Target, a DUF1905 domain-containing protein from Aureicoccus marinus: MTYQFSGKVWKSGENAGWVFVSLPKDIAKEIRKTLQWQEEGWGRMKATAITKHKEWETAIWFDKKQDTYLLPLKAEIRKKAQIELGDIIEVEVKL

Starting nanobody binder, numbered sequentially along the chain: QVQLVESGGGLVQAGGSLRLSCAASGSTDSILGRGWYRQAPGKQRELVAVITVTGDEHYADSVEGRSTISSDNAKNTVYLQLSSLKPEDTAVYYCNADTMEEDSPFTEYEYWGQGTQVTVSS

Predicted starting complex, target first:
Amino acid sequence: MTYQFSGKVWKSGENAGWVFVSLPKDIAKEIRKTLQWQEEGWGRMKATAITKHKEWETAIWFDKKQDTYLLPLKAEIRKKAQIELGDIIEVEVKL
Amino acid sequence: QVQLVESGGGLVQAGGSLRLSCAASGSTDSILGRGWYRQAPGKQRELVAVITVTGDEHYADSVEGRSTISSDNAKNTVYLQLSSLKPEDTAVYYCNADTMEEDSPFTEYEYWGQGTQVTVSS
């Protein structure tokens, strides 16, 4: 299954330092309805992500506070794709 | 690389309490979630509790209401407090870390401790 969306790049807290984009809630509801069986452990789902022609293997995690999946953005990918905090990026997620 | 060391296991009477500790070292800034799994003899390993980098806590139904996971980032340590212990809680408890290394291939997600035995006597 492939999902395309735009999302704003944000950073998790001061201490953690991880950078994410959140999936839109309507896409997250669709994923949970049809693909929840693919979740591992505490809610991790393996994914392939693509943005600005950079493709990488990753995972998405369901976050209860936001009621959606979070996609982490590796520093390597942010550097290669010139992604900064606050940017709105187009993302494709293959599950 | 992340190394995980558990402590705090042992023998405890039913109804008692126990606090497990898991100290992490190495590339700890790559950790997205930390927690505890357990495996009783003849059973599959099961999730007990996880705390994520965003502060979300996840608990298995079997321990909900009688367990608390917490973290001390200054010590790179996660704790699992178990109370109202039952003989069914007897298991080896494993610390686990889910990571995403900045320079690693996709396949290196998880690190595990050696395990600490918890035995609950009736």

All structures and binding outcomes here are computed predictions, with no measured affinities behind them.

## Variant 1

With p.Asp56Arg/p.Asp98Thr/p.Met100Thr, predicted affinity falls far below that of the starting design, the initial running best. No reliable binding mode emerges. In the starting binder, CDR2 Asp56 hydrogen-bonds to the backbone of target Lys64, CDR3 Asp98 forms a salt bridge with target Arg44, and CDR3 Met100 lies against target Trp18, Trp61 and Pro72. Threonines offer neither the charge nor the nonpolar reach, which may outweigh any relief of repulsion between binder Asp56 and target Asp63.

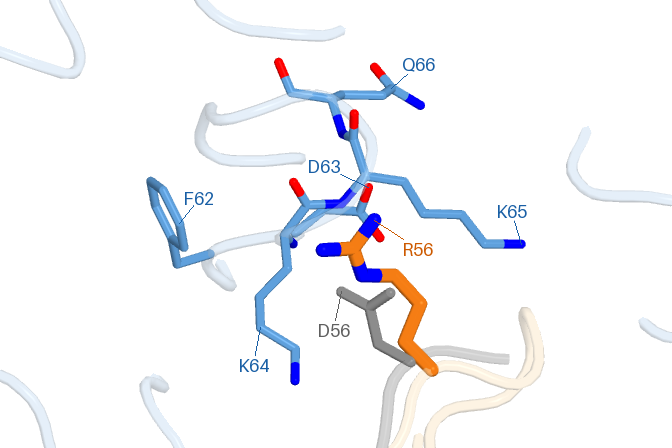
Binder p.Asp56Arg, laid onto the earlier design's pose near target Asp63 and Lys64, with the old side chain gray, the new one orange and target residues blue. Only one of the repeated predictions is pictured each time, with dashes for its possible hydrogen bonds; the text counts only contacts that most of the models share.

## Variant 2

The combination p.Val50Leu/p.Asp98Asn/p.Met100Phe scores below the running best in predicted binding. Its placement is uncertain, so new contacts cannot be read. Asn98 keeps the binder aspartate's shape but lacks the charge that pairs with target Arg44. Leu50 adds bulk where the binder's CDR2 meets target Trp42, and Phe100 replaces a flexible chain with a rigid ring.

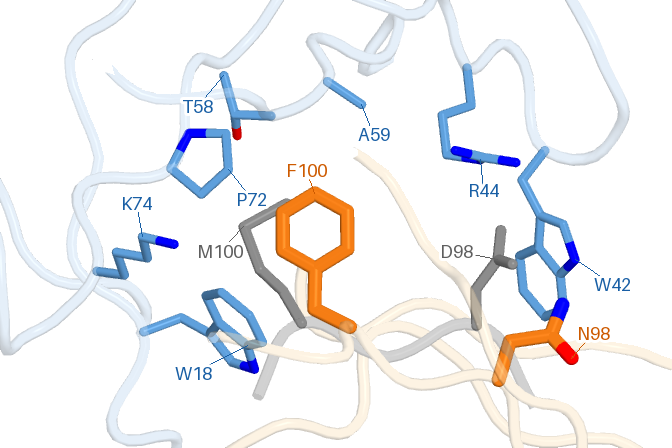
Binder p.Met100Phe and p.Asp98Asn with target Trp18, Trp42, Arg44 and Pro72.

## Variant 3

Predicted binding is reduced by p.Leu32Val/p.Thr52Val/p.Glu101Asp, and the complex is not modelled with confidence. Originally, the binder's CDR1 Leu32 rests against target Trp18 and Trp61, Thr52 meets target Trp42, and Glu101 only grazes target Lys74. Valine may be too short to reach both tryptophans from binder position 32, although the loss of the hydroxyl at 52 could also contribute.

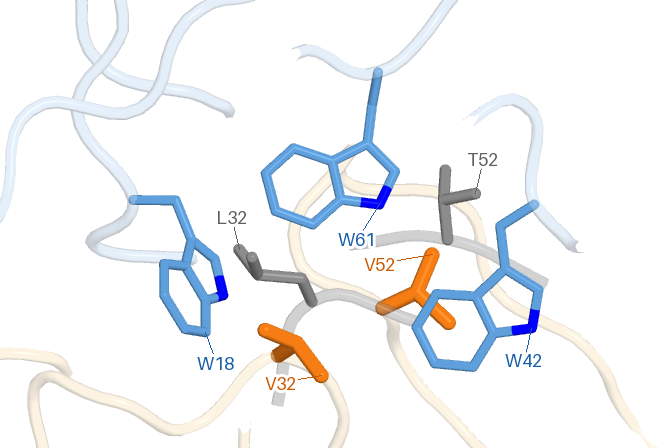
Binder p.Leu32Val and p.Thr52Val with target Trp18, Trp42 and Trp61.

## Variant 4

For p.Ser30Gly/p.Thr52Asp/p.Met100Phe, predicted affinity falls, with no dependable pose. Binder Ser30 makes only marginal contact with target Trp18, so glycine removes little there. Aspartate at binder position 52, however, would bring a charge against the ring of target Trp42, where shedding water is probably costly. Phenylalanine at 100 again accompanies a decline without being isolated.

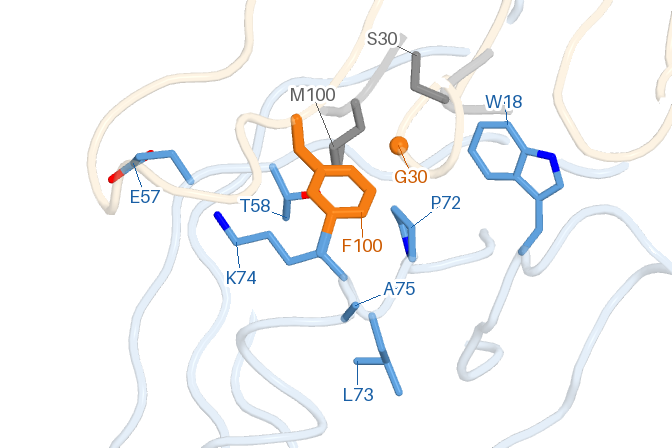
Binder p.Met100Phe and p.Ser30Gly with target Trp18, Pro72 and Lys74.

## Variant 5

The p.Ile31Leu/p.Asp56Ile/p.Tyr109Leu variant scores below the running best in predicted binding and has no well-defined position on the target. In the starting binder, Ile31 just brushes target Trp18 and Tyr109 has no steady partner. The most direct change is therefore at binder Asp56, where isoleucine cannot supply a side-chain hydrogen bond to the backbone of target Lys64.

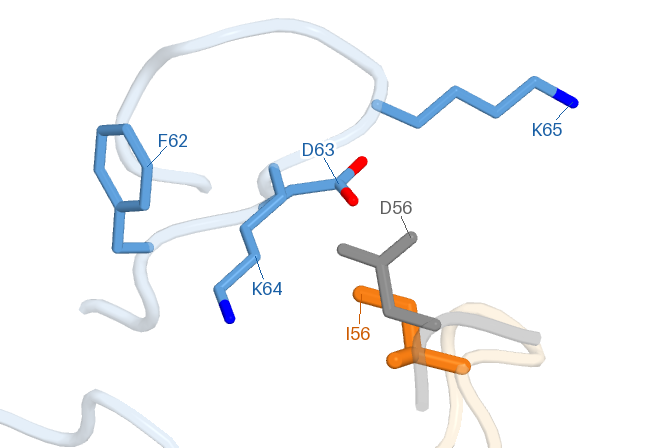
Binder p.Asp56Ile beside target Asp63, Lys64 and Lys65.

## Variant 6

With p.Asp29Thr/p.Thr54Ser/p.Asp56Ile/p.Phe106Arg, predicted binding is sharply reduced, and the pose is unresolved. Binder Thr54 uses both features of its side chain, resting on target Phe20 and hydrogen-bonding to target Asp63. Serine keeps the hydroxyl but drops the methyl, which may compound the loss of Asp56. Binder Asp29 originally contributes a backbone hydrogen bond to target Trp18, while Phe106 is peripheral.

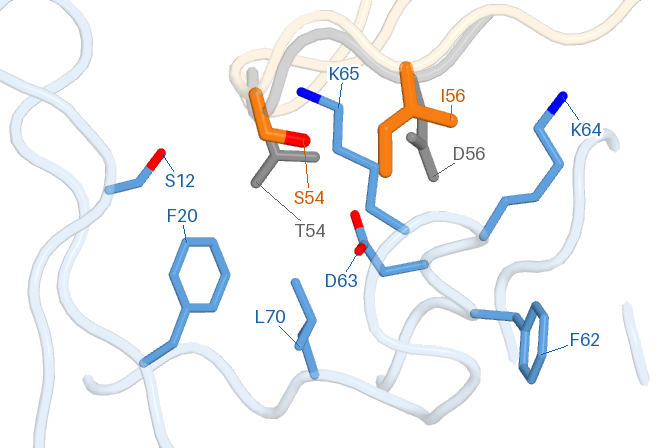
Binder p.Asp56Ile and p.Thr54Ser, laid onto the earlier design's pose near target Phe20, Asp63 and Lys64.

## Variant 7

The combination p.His58Gln/p.Met100Leu/p.Thr107Val improves predicted binding and becomes the running best. Binder Leu100 retains methionine's contacts with target Trp18, Trp61, Pro72 and Lys74, though not Thr58, and its less flexible chain may cost less to immobilize. Binder Gln58 largely gives up histidine's contacts with target Trp42 and Lys64, and Val107 has no steady partner. New hydrogen bonds join binder Asp56 to the target Lys65 backbone, Asp98 to target Trp61, and the Glu101 backbone to target Lys74, suggesting a modest resettling of the interface.

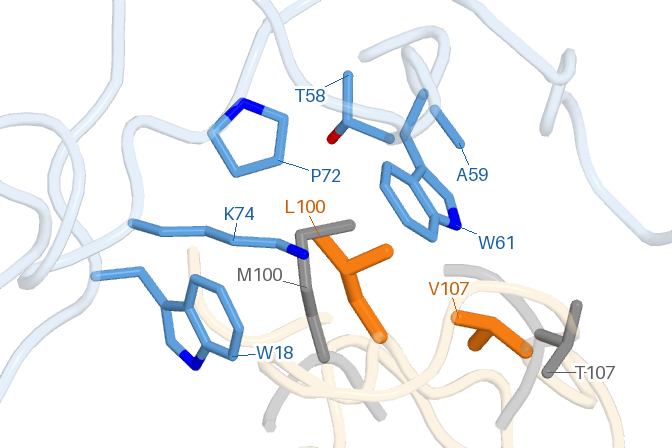
Binder p.Met100Leu and p.Thr107Val with target Trp18, Trp61, Pro72 and Lys74.

## Variant 8

Predicted affinity rises with p.Ser30Asp/p.Leu32Ile/p.Glu101Thr, and all three mutations are carried forward. Binder Asp30 forms a salt bridge with target Lys74 that serine could not make, and Ile32 adds target Phe20 to its contacts with Trp18 and Trp61. Binder Thr101 loses the backbone hydrogen bond to target Lys74, but the Leu100 backbone takes it up. Charge pairing and fuller aromatic contact are both plausible sources of the gain.

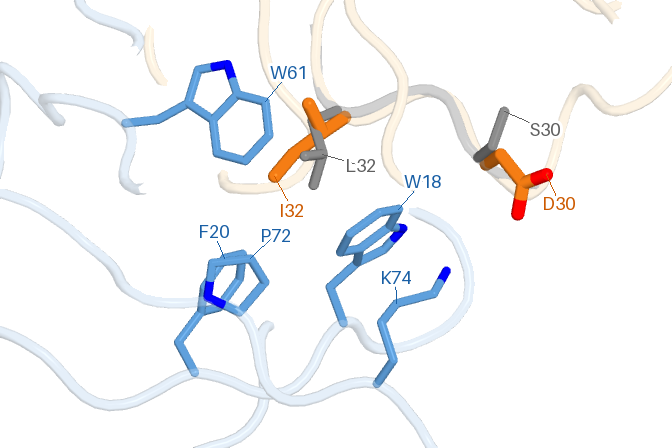
Binder p.Leu32Ile and p.Ser30Asp with target Trp18, Phe20, Trp61 and Lys74.

## Variant 9

The p.Glu57Thr/p.Glu102Ser/p.Glu108Leu variant scores far below the running best in predicted binding and cannot be placed reliably. Binder Glu102 had hydrogen-bonded to the backbone of target Ala75 and Glu76, despite sharing the latter's charge. Binder Glu57 and Glu108 had no steady partners. The variant sheds considerable negative charge, but the contacts alone do not explain so large a drop.

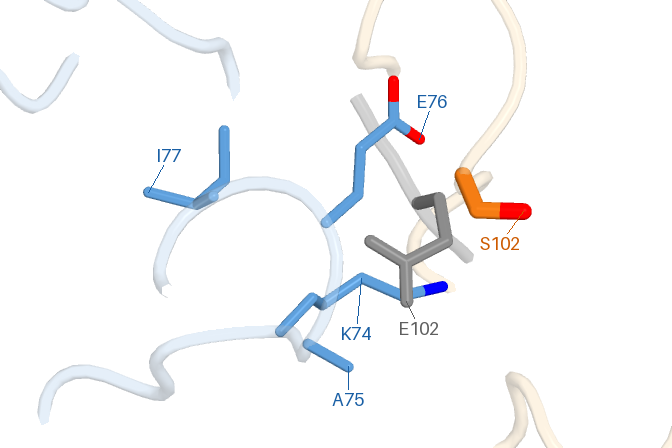
Binder p.Glu102Ser beside target Lys74, Ala75 and Glu76.

## Variant 10

With p.Asp29Ser/p.Leu100Met/p.Glu102Gln, predicted affinity falls steeply. Binder position 29 stays marginal, and Gln102 still hydrogen-bonds to the target Glu76 backbone. Binder Met100, however, loses leucine's contacts with target Trp61 and Lys74, including the backbone hydrogen bond. The salt bridge from binder Asp30 and the hydrogen bond from binder Tyr109 to the target Thr58 backbone also disappear. A weakened hold on target Lys74 is a possible cause.

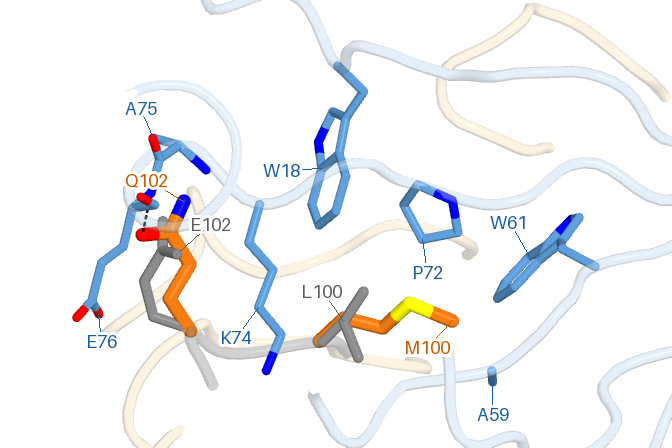
Binder p.Leu100Met and p.Glu102Gln with target Trp18, Trp61, Lys74 and Glu76.

## Variant 11

Predicted binding is greatly reduced by p.Val53Gln/p.Asp56Glu/p.Tyr109Glu, and no trustworthy pose results. Glutamine puts a polar group where binder Val53 meets target Trp18 and Phe20. Binder Glu56 keeps its charge, but its extra length may misalign the hydrogen bonds to the target Lys64 and Lys65 backbone. Binder Glu109 removes a ring that, in the running best, lies along target Arg44, Lys46 and Ala59.

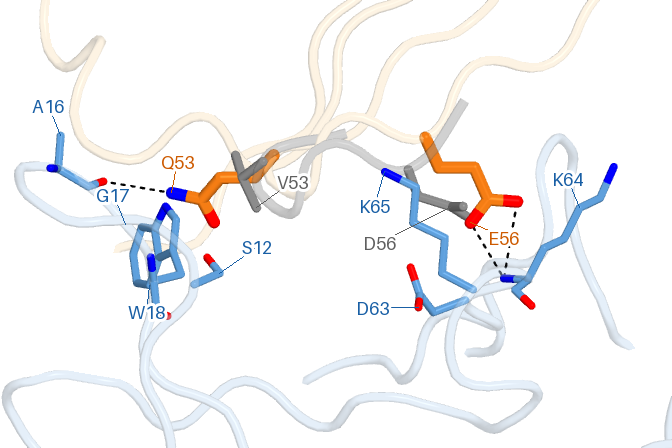
Binder p.Asp56Glu and p.Val53Gln with target Trp18, Asp63, Lys64 and Lys65.

## Variant 12

For p.Ile31Ala/p.Asp98Tyr/p.Tyr109Phe, predicted affinity falls far below the running best. Binder Tyr98 touches target Trp42 and Trp61 and hydrogen-bonds to target Arg44, but loses aspartate's salt bridge and its hydrogen bonds to the tryptophans. Binder Phe109 disengages, Ala31 remains marginal, and Asp30 and Leu100 lose their polar links to target Lys74. A new salt bridge from binder Glu108 to target Arg44 apparently does not compensate.

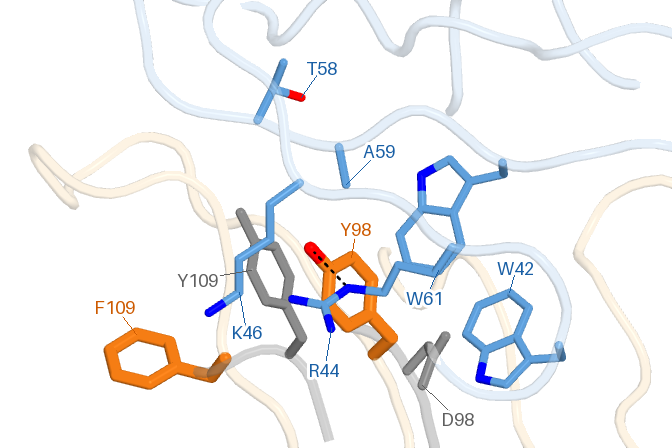
Binder p.Asp98Tyr and p.Tyr109Phe with target Trp42, Arg44, Thr58 and Trp61.

## Variant 13

The combination p.Thr54Leu/p.Asp98Ile/p.Tyr109Leu strongly reduces predicted binding and leaves the pose uncertain. Each mutation removes a hydrogen-bonding side chain from the binder: Thr54 had engaged target Asp63, Asp98 target Trp42 and Trp61, and Tyr109 the target Thr58 backbone. Nonpolar replacements would leave these groups, and the charge of target Arg44, less well satisfied.

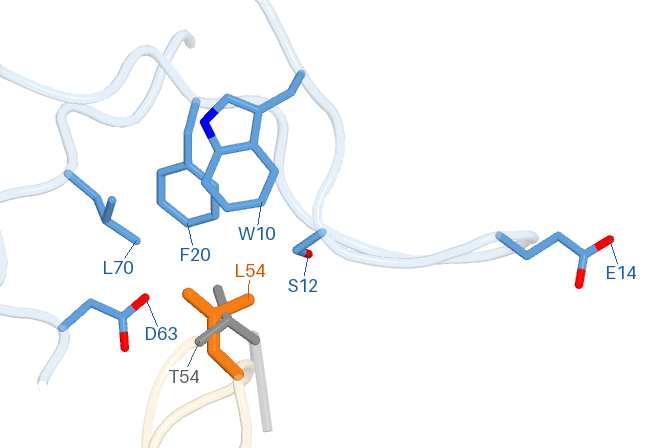
Binder p.Thr54Leu near target Phe20, Asp63 and Leu70.

## Variant 14

With p.Asp29Phe/p.Val50Tyr/p.Asp98Phe, the binder scores far below the running best in predicted affinity. Its Phe29 only skims target Trp18, and Tyr50 meets target Trp42 as valine did. Binder Phe98 touches target Trp42 and Arg44 without aspartate's hydrogen bonds or salt bridge, and the polar links from binder Asp30 and Leu100 to target Lys74 vanish. Aromatic bulk seems a poor substitute for polar pairing here.

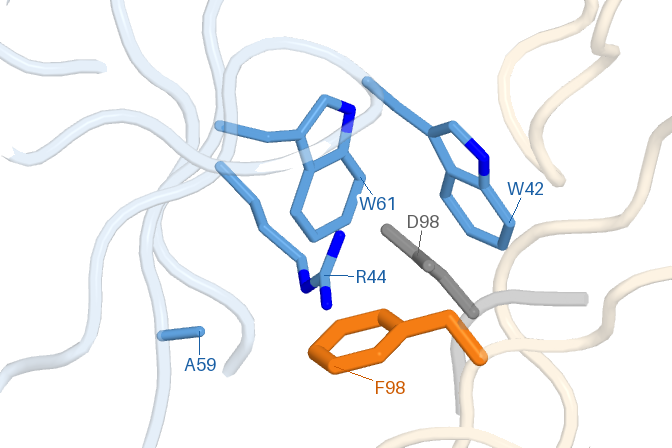
Binder p.Asp98Phe with target Trp42, Arg44 and Trp61.

## Variant 15

Predicted binding is reduced by p.Asp29Ser/p.Leu100Met/p.Thr101Asp/p.Glu102Gln. Binder Met100 keeps broad contact with target Trp18, Trp61, Pro72 and Lys74, and Gln102 pairs backbone to backbone with target Ala75 and Glu76. The binder's Asp30 salt bridge and Tyr109 hydrogen bond are again lost. The decline is milder than in variant 10, which differs only in lacking p.Thr101Asp. Binder Asp101 makes little contact with target Lys74, so it may help through longer-range attraction or loop shape.

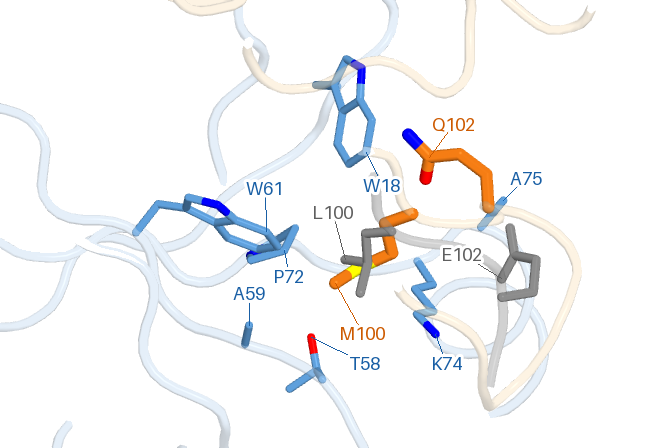
Binder p.Leu100Met and p.Glu102Gln with target Trp18, Trp61, Pro72 and Lys74.

## Variant 16

With p.Glu102Ser/p.Phe106Asn/p.Glu108Leu/p.Glu110Asp, predicted affinity rises, giving a new running best. Binder Ser102 replaces a like-charge encounter with a hydrogen bond to target Glu76, and the previously unengaged position 108 now lays leucine along target Arg44, Lys46 and Ala59. Binder Asp110 keeps the salt bridge to target Arg44 without crowding target Glu40, while Asn106 remains free. Binder Val107 gains contact with target Glu57, although Leu100 leaves target Trp18 and Tyr109 loses its hydrogen bond. Ser102 and Leu108 also occur in variant 9, so their value appears to depend on the accompanying mutations.

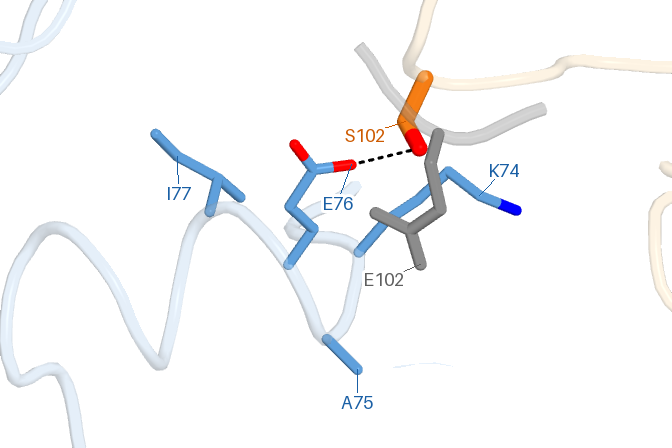
Binder p.Glu102Ser with target Lys74, Ala75 and Glu76.

## Variant 17

The p.Gly33Val/p.Leu100Val/p.Thr101Gln/p.Leu108Tyr variant scores far below the running best in predicted binding. Binder Val33 gains contact with target Trp42, Tyr108 keeps leucine's partners, and Gln101 is peripheral. The clearest loss is at binder Val100, which no longer reaches target Pro72 or hydrogen-bonds through its backbone to target Lys74. Valine may be too short, though replacing Gly33 could also strain CDR1.

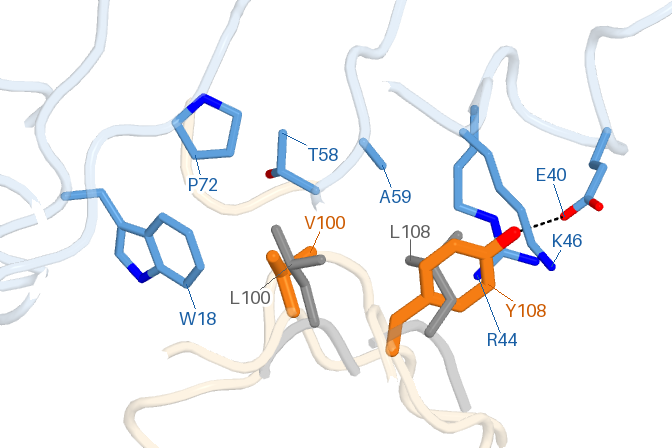
Binder p.Leu108Tyr and p.Leu100Val with target Arg44, Lys46, Ala59 and Pro72.

## Final design and target preferences

The best design is variant 16, which also carries the mutations of variants 7 and 8. It has a confidently modelled interface and scores far above the starting binder in predicted affinity.

Final binder: QVQLVESGGGLVQAGGSLRLSCAASGSTDDIIGRGWYRQAPGKQRELVAVITVTGDEQYADSVEGRSTISSDNAKNTVYLQLSSLKPEDTAVYYCNADTLTSDSPNVLYDYWGQGTQVTVSS

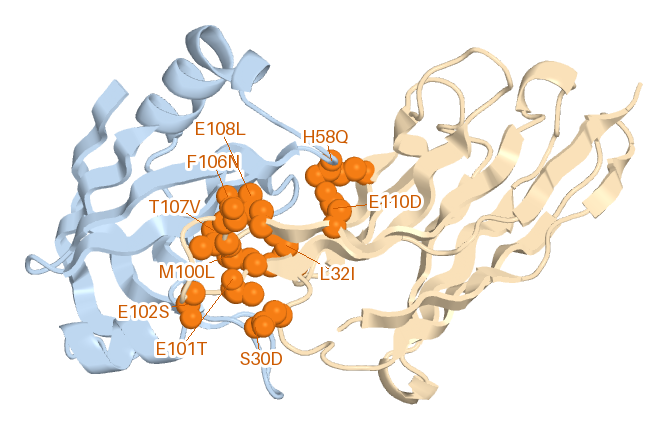
The final complex, with the target pale blue, the binder pale orange and side chains that differ from the start as orange spheres.

The predictions favor moderate-sized side chains against the target's aromatic residues. Binder Ile32 and Val53 cover target Trp18, while Ile32, Leu47, Val50 and Thr52 surround target Trp42. Leucine is favored at binder position 100, against target Thr58 and Pro72, and fits at 108, along target Arg44, Lys46 and Ala59.

Around these contacts, the predictions favor short polar partners. Binder Asp98 and Asp110 pair with target Arg44, Asp30 with target Lys74, and Asp56 with the target Lys64 backbone despite the nearby target Asp63. Hydroxyls on binder Thr54 and Ser102 engage target Asp63 and Glu76, respectively.

Because mutations come in groups, the cautions are inferences. Every variant that replaces binder Asp56 or Asp98 has reduced predicted binding, as does every one that introduces threonine, valine or phenylalanine at 100 or restores methionine there. The predictions also argue against adding aromatic bulk at the expense of polar pairing, and against loosening the binder's hold on target Lys74.